Student: The target is 7,8-dihydroneopterin aldolase, with this sequence: MKIEAMKISLEEMHFYAYHGVFPQERCVGNDFVLQLTLWAEVAGSLEHDDLTETISYADVYEVVKAEMAIPSQLLEHVVGRISQRLFEDFPRLSRLSLTLSKRNPPFPGEVRSASFSLEASREG

The starting binder is a nanobody, with this sequence: EVQLVESGGGQVETGGSLRLSCQASGSNFSTAVLAWFRQRPGKEREFVATIIADTGFTTYGSSVKGRFTISRDNAKSTVYLQMNSLKPEDTAVYYCYANEGLSHSWGQGTQVTVSS

The two are predicted to dock like this:
């Protein structure tokens, strides 16, 4: 068997948070949803039942939770902080895909959510 | 549902210290993000510090880093803010905040006044 990809996903993480460019958003808050996929070298965990050879999705969630509690104006800034910290805290992480969505954004029109997505790899 | 009650506010001179406490009641304290925010006169509410109750991990706003320390006592369901080297610009209403997913609560606030 040849392994083409190994990834860990956290899907539809929901947070109430105070990100936004409008002052009323930062005062009142909004519902946010995150989608996160992590690519990592965890092939050892396929052979051995050993937590030290994988990335704990519970630990990843704690990072996301901490960063979501700190308000920013731009979704891009929040995504940047989360991404940088995930690469710093999880050495096995090689690539991530992260989408942050704001539900019911405060502008004219019938839009369910506004989103910012980032895909990034560890780079020297 | 978490209810939060702040205490420890008051008047103090420049360079002084105060310790704020926030008593939480209800479930979810041990899995929450706990935080202090403040609202200075005529300003928007701003982030001061966070602590993850479970792990003890902390983050500070740039204007308070090195002077303020957030801590918690999970057995007492209490979060603290030790404020040292206080300045007049630290005068604000300080709010305790707790969040777990979509669940969130604010305290009523406690006034801190720093005089010259």
């Amino acid at each position: 068997m040849k392994i083409e990809a190994m990834k860990i996903s956290l899907e539809e993480m929901h947070f109430y948070a105070y990100h936004g460019v409008f002052p009323q958003e930062r005062c009142v808050g909004n519902d946010f949803v995150l989608q996160l996929t992590l690519w990592a070298e965890v092939a050892g965990s396929l052979e051995h039942d050993d937590l030290t050879e994988t990335i704990s999705y519970a630990d990843v969630y704690e990072v996301v939770k901490a960063e979501m509690a700190i308000p920013s104006q731009l979704l891009e800034h929040v995504v940047g902080r989360i991404s940088q910290r995930l690469f710093e805290d999880f050495p096995r992480l090689s690539r991530l895909s992260l989408t942050l969505s704001k539900r019911n954004p405060p502008f004219p029109g019938e839009v369910r959510s506004a989103s910012f997505s980032l895909e990034a790899s560890r780079e020297g | 549902e978490v209810q939060l009650v702040e205490s420890g506010g008051g008047q103090v001179e420049t360079g002084g210290s105060l310790r704020l406490s926030c008593q939480a009641s209800g479930s979810n304290f041990s899995t929450a993000v706990l935080a202090w925010f403040r609202q200075r006169p005529g300003k928007e509410r701003e982030f001061v510090a966070t602590i993850i109750a479970d792990t003890g991990f902390t983050t500070y706003g740039s204007s308070v880093k090195g002077r303020f320390t957030i801590s918690r006592d999970n057995a007492k369901s209490t979060v603290y803010l030790q404020m040292n080297s206080l300045k007049p610009e630290d005068t604000a209403v300080y709010y305790c905040y707790a969040n777990e997913g979509l669940s969130h609560s604010w305290g009523q606030g406690t006034q801190v006044t720093v005089s010259s």

Where do they meet?

Tutor: The structures I describe, and every gain, loss or tie, are computed rather than measured. Numbering runs sequentially along each chain, with no antibody scheme.

The binder's CDR3 loop lies against the target's strand residues His14, Phe15, Tyr16 and Asp31, and its loop residue Tyr18. CDR1 and CDR2 meet a helical surface bearing target Glu62, Lys65, Ala66, Ala69 and Arg85. The framework joins in too, reaching target residues that include Arg26, Cys27, Ile70 and Pro71. Each candidate carries a substitution in the binder and is compared with the parent sequence, meaning the best design so far.

Student: What happens with tyrosine in place of Phe57, in CDR2?

Tutor: By the model, this candidate is about as likely to bind as the parent sequence. Phenylalanine rests against target Arg85. Tyrosine keeps that contact and adds a hydrogen bond to it, which may gain little because both partners could otherwise bond with water. Phe57 stays.

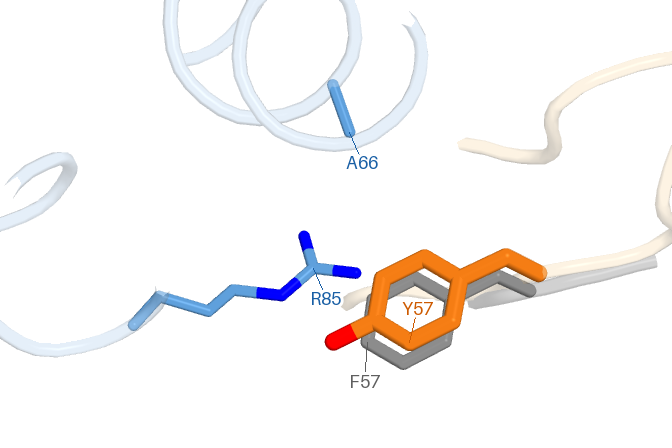
Tyrosine (orange) in place of Phe57 (gray), with target Ala66 and Arg85 (blue). Only one of the repeated predictions is pictured each time, with dashes for its possible hydrogen bonds; the description keeps to bonds found in a majority of the models.

Student: And methionine in place of Tyr97, in CDR3?

Tutor: The model makes binding far less likely. Tyr97 lies against target Tyr18, whereas the methionine candidate cannot be placed reliably on the target. A flexible chain presumably cannot supply tyrosine's particular shape and chemistry.

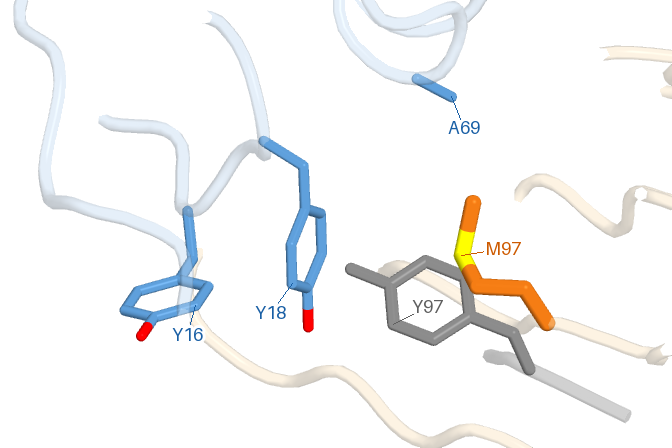
Methionine in place of Tyr97, with target Tyr16, Tyr18 and Ala69.

Student: What about proline in place of Glu100, in the same loop?

Tutor: That candidate is predicted to be much less likely to bind. Glu100 forms a salt bridge with target Lys65, and with proline no dependable arrangement emerges. Proline removes the charge and also restricts the backbone, so either could be responsible.

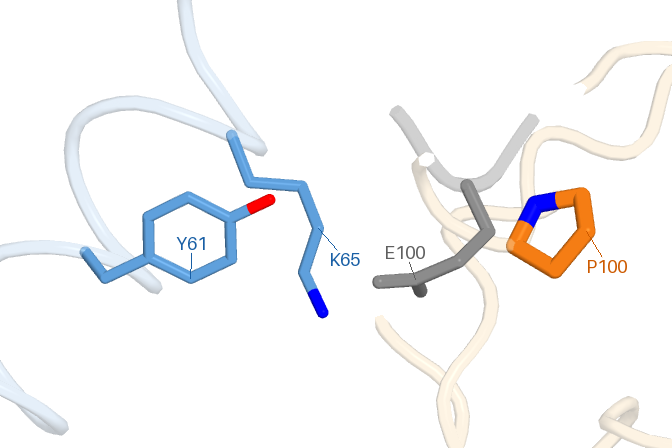
Proline in place of Glu100, laid onto the parent's pose, with target Tyr61 and Lys65.

Student: How does aspartate in place of Glu100 fare?

Tutor: It is less likely to bind, by the model. Aspartate keeps the charge but is one carbon shorter, and it makes no lasting target contact. The binder shifts, gaining contacts with target Ile70 and Glu62 while losing others, including its Thr31 hydrogen bond to target Lys65 and its Glu44 salt bridge to target Arg26. Negative charge alone is apparently not enough.

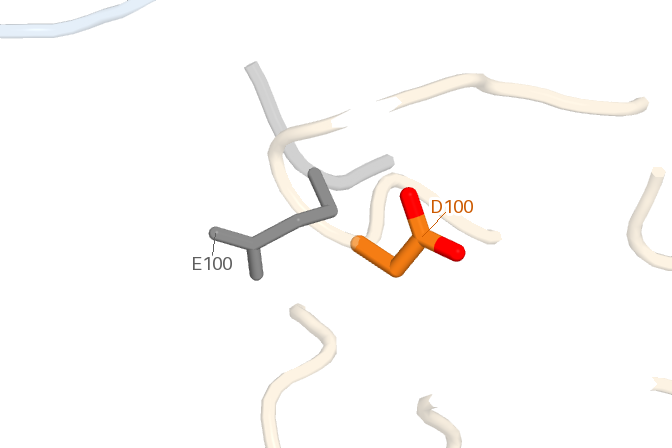
Aspartate in place of Glu100, with the parent binder laid onto the new pose.

Student: Back in CDR2, what does leucine in place of Phe57 do?

Tutor: The modelled likelihood of binding is essentially unchanged. Leucine leans on target Arg85 as phenylalanine does, suggesting that this contact needs no aromatic ring. The parent sequence stands.

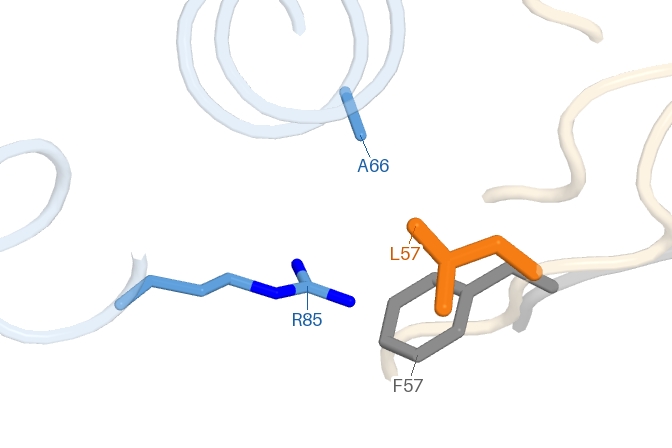
Leucine in place of Phe57, with target Ala66 and Arg85.

Student: And serine in place of Gly101, in CDR3?

Tutor: Binding becomes less likely in the model. Gly101 makes a backbone-to-backbone hydrogen bond with target Tyr16, which serine only grazes. The binder moves, picking up contacts with target Ile70 and Glu62 but giving up bonds to target Lys65 and Arg26. Having no side chain, glycine may permit a close approach or a backbone bend that serine hinders.

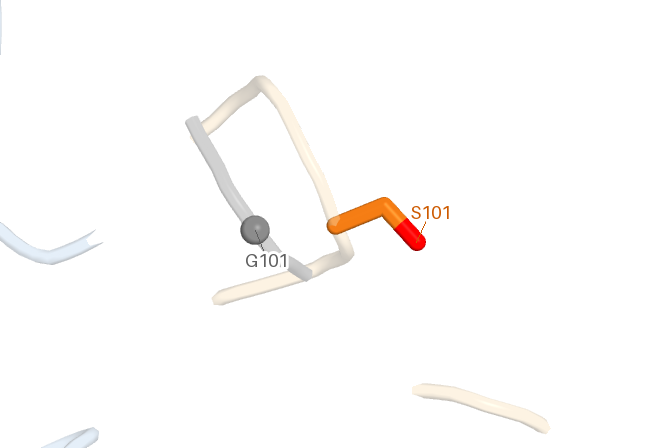
Serine in place of Gly101, with the parent binder laid onto the new pose.

Student: What comes of phenylalanine in place of Leu102, next door?

Tutor: This candidate is far less likely to bind, according to the model. Leu102 nestles among target His14, Phe15, Tyr16 and Asp31, while the phenylalanine version finds no convincing position. Both residues are hydrophobic, so the larger, rigid ring is probably the wrong shape for this spot.

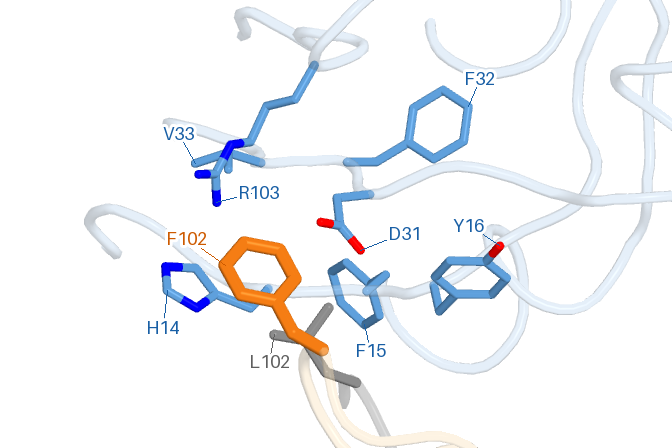
Phenylalanine in place of Leu102, with target residues including His14, Phe15, Tyr16 and Asp31.

Student: What about lysine in place of Gly101?

Tutor: The predicted chance of binding falls sharply. Where glycine bonds to the backbone of target Tyr16, lysine leaves no trustworthy complex to inspect. Together with serine, this suggests that the position tolerates side chains poorly, especially a long, charged one.

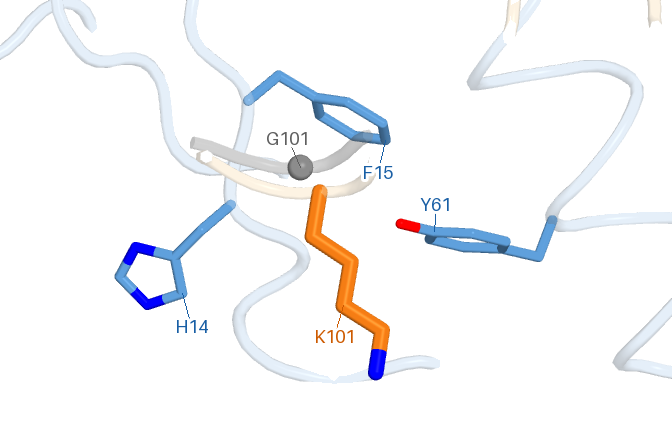
Lysine in place of Gly101, with target His14, Phe15 and Tyr61.

Student: How about serine in place of Thr50, in CDR2?

Tutor: By the model, this one is more likely to bind. Thr50 only brushes target Ala69, and serine has no consistent target contact, so the contacts don't explain the gain. Dropping a methyl group might let neighbouring residues settle, but that is conjecture. Ser50 becomes part of the parent sequence.

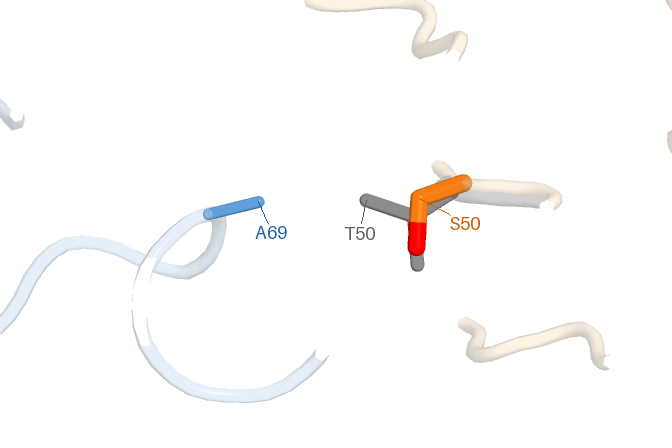
Serine in place of Thr50, with target Ala69.

Student: What does isoleucine in place of Thr31 do, in CDR1?

Tutor: It leaves the predicted chance of binding about level. Both residues hydrogen-bond to target Lys65 through their backbone, which plausibly explains why exchanging a polar side chain for a hydrophobic one matters little. Thr31 is retained.

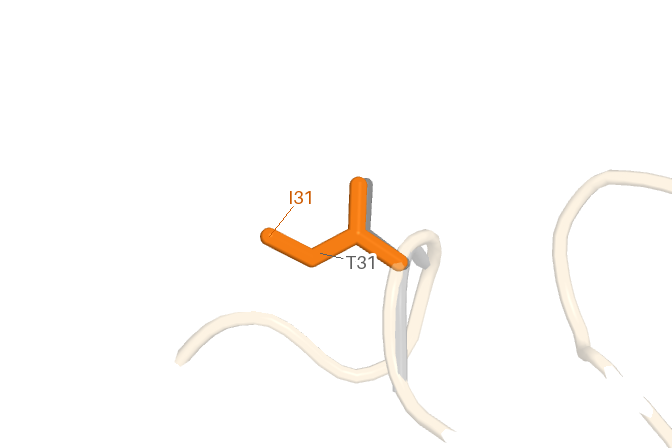
Isoleucine in place of Thr31, with no target residue near enough to be drawn.

Student: And leucine in place of Asn99, in CDR3?

Tutor: The model rates it much less likely to bind. Asn99 skims target Phe15 and Tyr16, whereas leucine presses against target Tyr18. The binder is displaced, losing hydrogen bonds to target Lys65 and Cys27 and the salt bridge to target Arg26. The new hydrophobic contact seems to come at the expense of the wider fit.

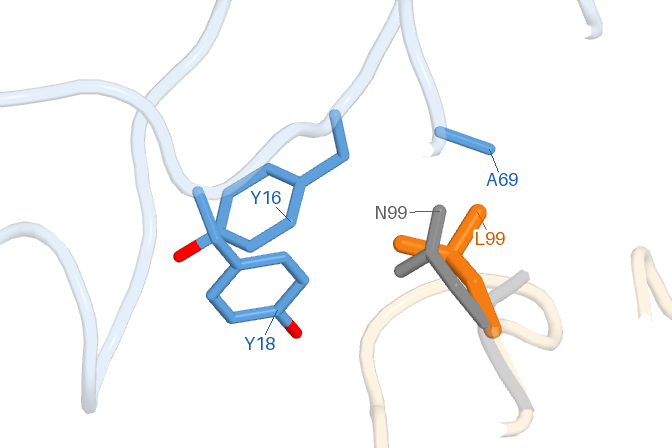
Leucine in place of Asn99, with the parent binder laid onto the new pose, beside target Tyr16, Tyr18 and Ala69.

Student: What happens with glutamine in place of Ile52, in CDR2?

Tutor: It is less likely to bind, by the model. In the current parent sequence, Ile52 sits against target Glu62, Lys65 and Ala66. Glutamine keeps the Ala66 contact and hydrogen-bonds to Glu62, including its backbone, but no longer rests on Lys65. This stretch of helix may prefer a hydrophobic partner, since even charged residues offer nonpolar carbon chains.

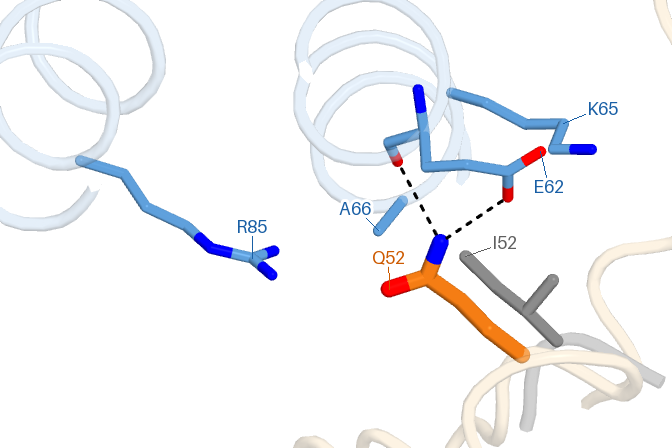
Glutamine in place of Ile52, with target Glu62, Lys65, Ala66 and Arg85.

Student: And proline in place of Thr59, also in CDR2?

Tutor: Binding is predicted to be far less likely. Both residues touch target Ile70, so the contacts offer no explanation. Proline lacks a backbone amide hydrogen and may disturb the binder's own structure here.

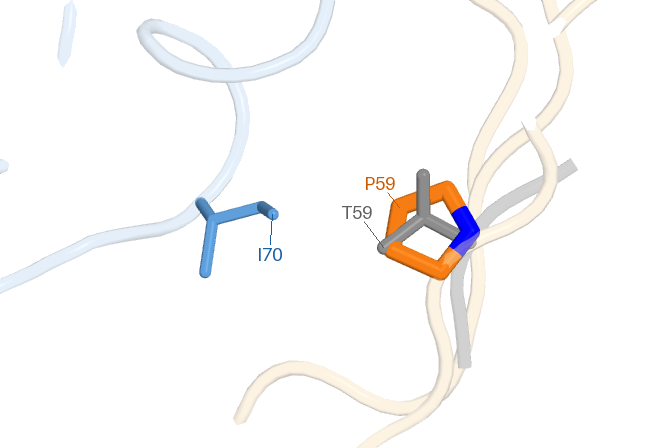
Proline in place of Thr59, with target Ile70.

Student: How does phenylalanine in place of Tyr97 fare?

Tutor: The candidate is much less likely to bind in the model. Phenylalanine lies against target Tyr18 just as tyrosine does, so that contact doesn't account for the drop. Only the hydroxyl is missing. As methionine lacks it too, I infer that it matters, perhaps in organising the binder itself.

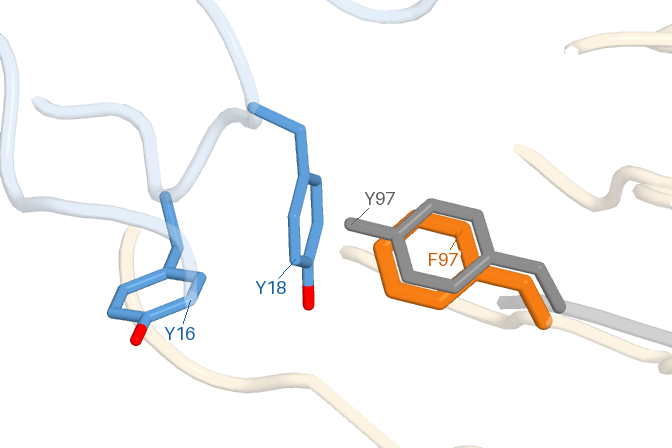
Phenylalanine in place of Tyr97, with target Tyr16 and Tyr18.

Student: What about serine in place of Asn99?

Tutor: The model finds binding neither more nor less likely to any clear degree. Asparagine's faint contacts with target Phe15 and Tyr16 fade without apparent cost. Given the leucine result, being small and polar may matter more here than touching the target. Asn99 stays.

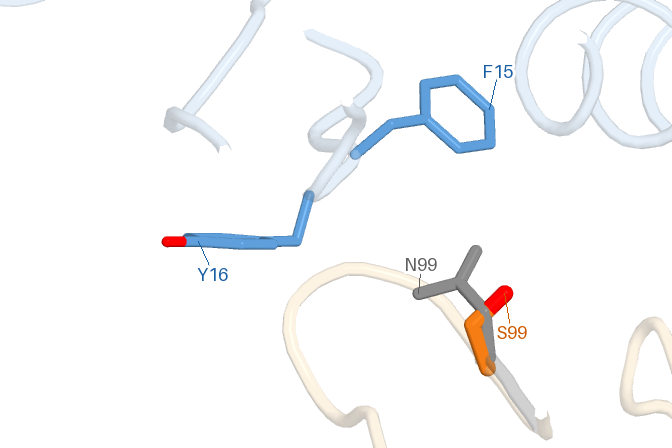
Serine in place of Asn99, with target Phe15 and Tyr16.

Student: And leucine in place of Ile52?

Tutor: Binding becomes more likely, by the model. Leucine meets the same target residues as isoleucine, Glu62, Lys65 and Ala66, so the contacts alone don't explain it. It remains hydrophobic, unlike glutamine, and branching farther from the backbone may suit the helix surface better. Leu52 joins Ser50 in the parent sequence.

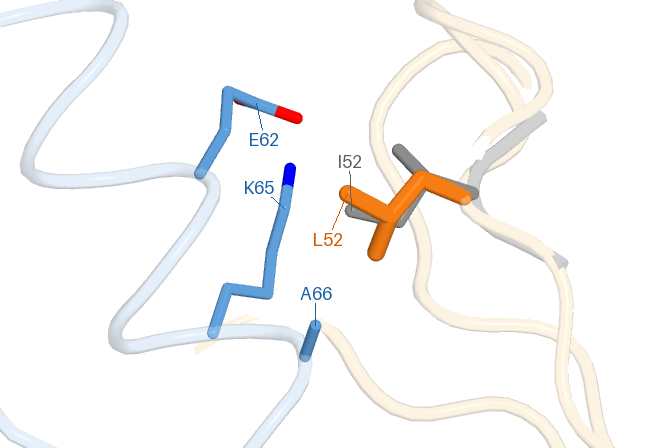
Leucine in place of Ile52, with target Glu62, Lys65 and Ala66.

Student: What does glutamate in place of Leu102 do?

Tutor: It makes the binder far less likely to bind, in the prediction. Glutamate keeps leucine's contact with target Tyr16 and adds a backbone hydrogen bond to target Tyr18, but loses target His14, Phe15 and Asp31. The binder repositions, gaining contacts with target Ile70 and Glu62 and shedding ones with target Lys65, Pro71 and Arg26. A negative charge probably sits badly among aromatic rings and beside an aspartate.

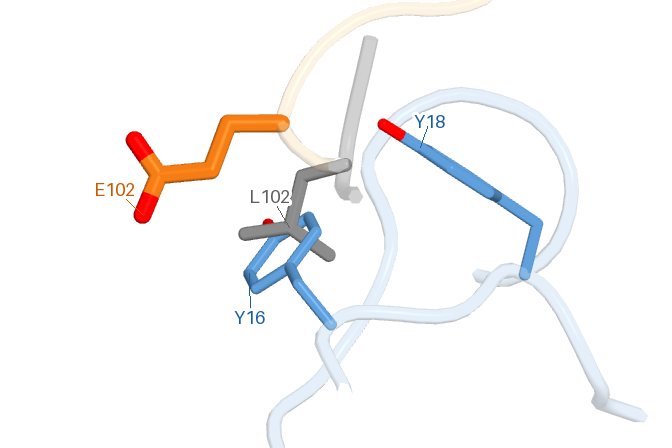
Glutamate in place of Leu102, with the parent binder laid onto the new pose, beside target Tyr16 and Tyr18.

Student: And methionine in place of Leu102?

Tutor: By the model, it is about as likely to bind as the parent sequence. Methionine preserves leucine's contacts with target His14, Phe15, Tyr16 and Asp31. Being uncharged and pliable, it can presumably fit where glutamate and phenylalanine cannot. Leu102 is kept.

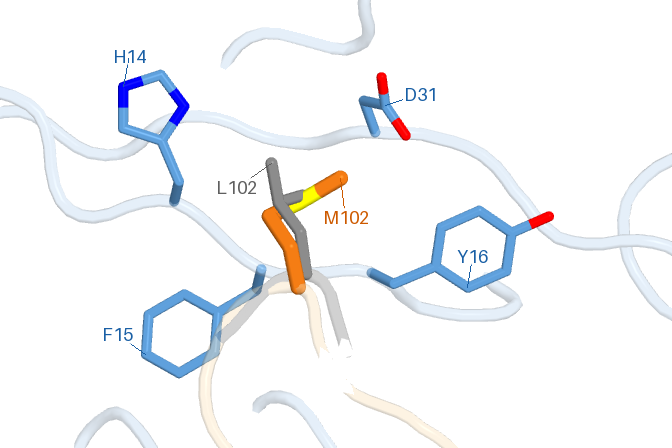
Methionine in place of Leu102, with target His14, Phe15, Tyr16 and Asp31.

Student: What happens with leucine in place of Glu100?

Tutor: The model judges binding much less likely. In this parent sequence, Glu100 just grazes target Tyr61 and no longer shows the salt bridge to target Lys65, yet the leucine candidate has no reliable placement. So slight a contact doesn't explain the loss. Considering proline and aspartate too, glutamate may help CDR3 hold its shape.

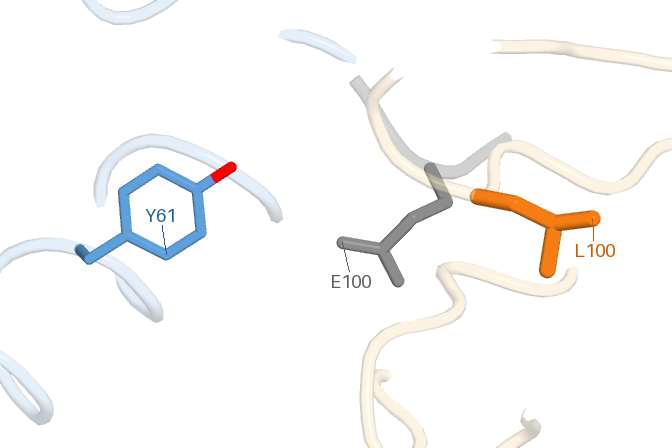
Leucine in place of Glu100, laid onto the parent's pose, with target Tyr61.

Student: Which design comes out best overall?

Tutor: The one with serine in place of Thr50 and leucine in place of Ile52. By the model, it is more likely to bind than the starting design, and its interface is predicted with confidence. Its sequence is: EVQLVESGGGQVETGGSLRLSCQASGSNFSTAVLAWFRQRPGKEREFVASILADTGFTTYGSSVKGRFTISRDNAKSTVYLQMNSLKPEDTAVYYCYANEGLSHSWGQGTQVTVSS

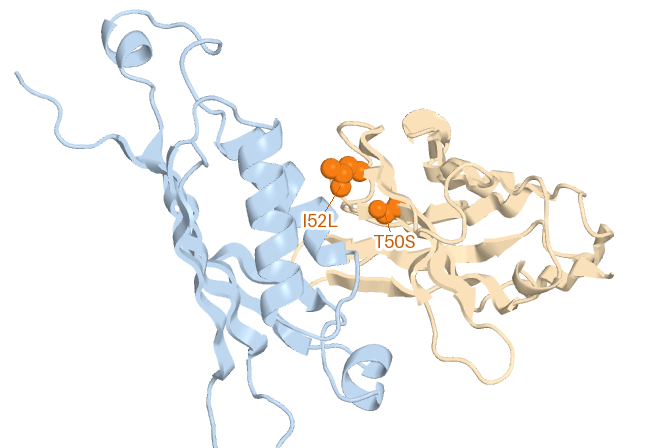
The whole final complex, with the target pale blue, the binder pale orange, and the binder's Ser50 and Leu52 side chains as orange spheres.

Student: So what does this target want from a binder?

Tutor: The predictions favor a closely preserved CDR3. That means tyrosine, hydroxyl included, at 97 against target Tyr18, glycine at 101 bonding to the backbone of target Tyr16, and leucine or methionine at 102 against the target's strands. They also favor glutamate at 100 and a small polar residue at 99, although neither touches the target much in the final design.

In CDR2, they favor serine at 50 and leucine at 52, the latter against the helix bearing target Glu62, Lys65 and Ala66. Binder position 57 accepts phenylalanine, tyrosine or leucine, and 31, in CDR1, takes threonine or isoleucine. The framework's Phe37, Glu44, Arg45, Phe47 and Trp106 also contribute contacts, though no candidate tests them.

The predictions argue against proline at 59 or 100, aspartate or leucine at 100, a side chain at 101, a ring or negative charge at 102, leucine at 99 and glutamine at 52. An added hydrogen bond or contact is no guarantee of improvement: here the predicted gains come from modest changes of side-chain shape in CDR2, with CDR3 left intact.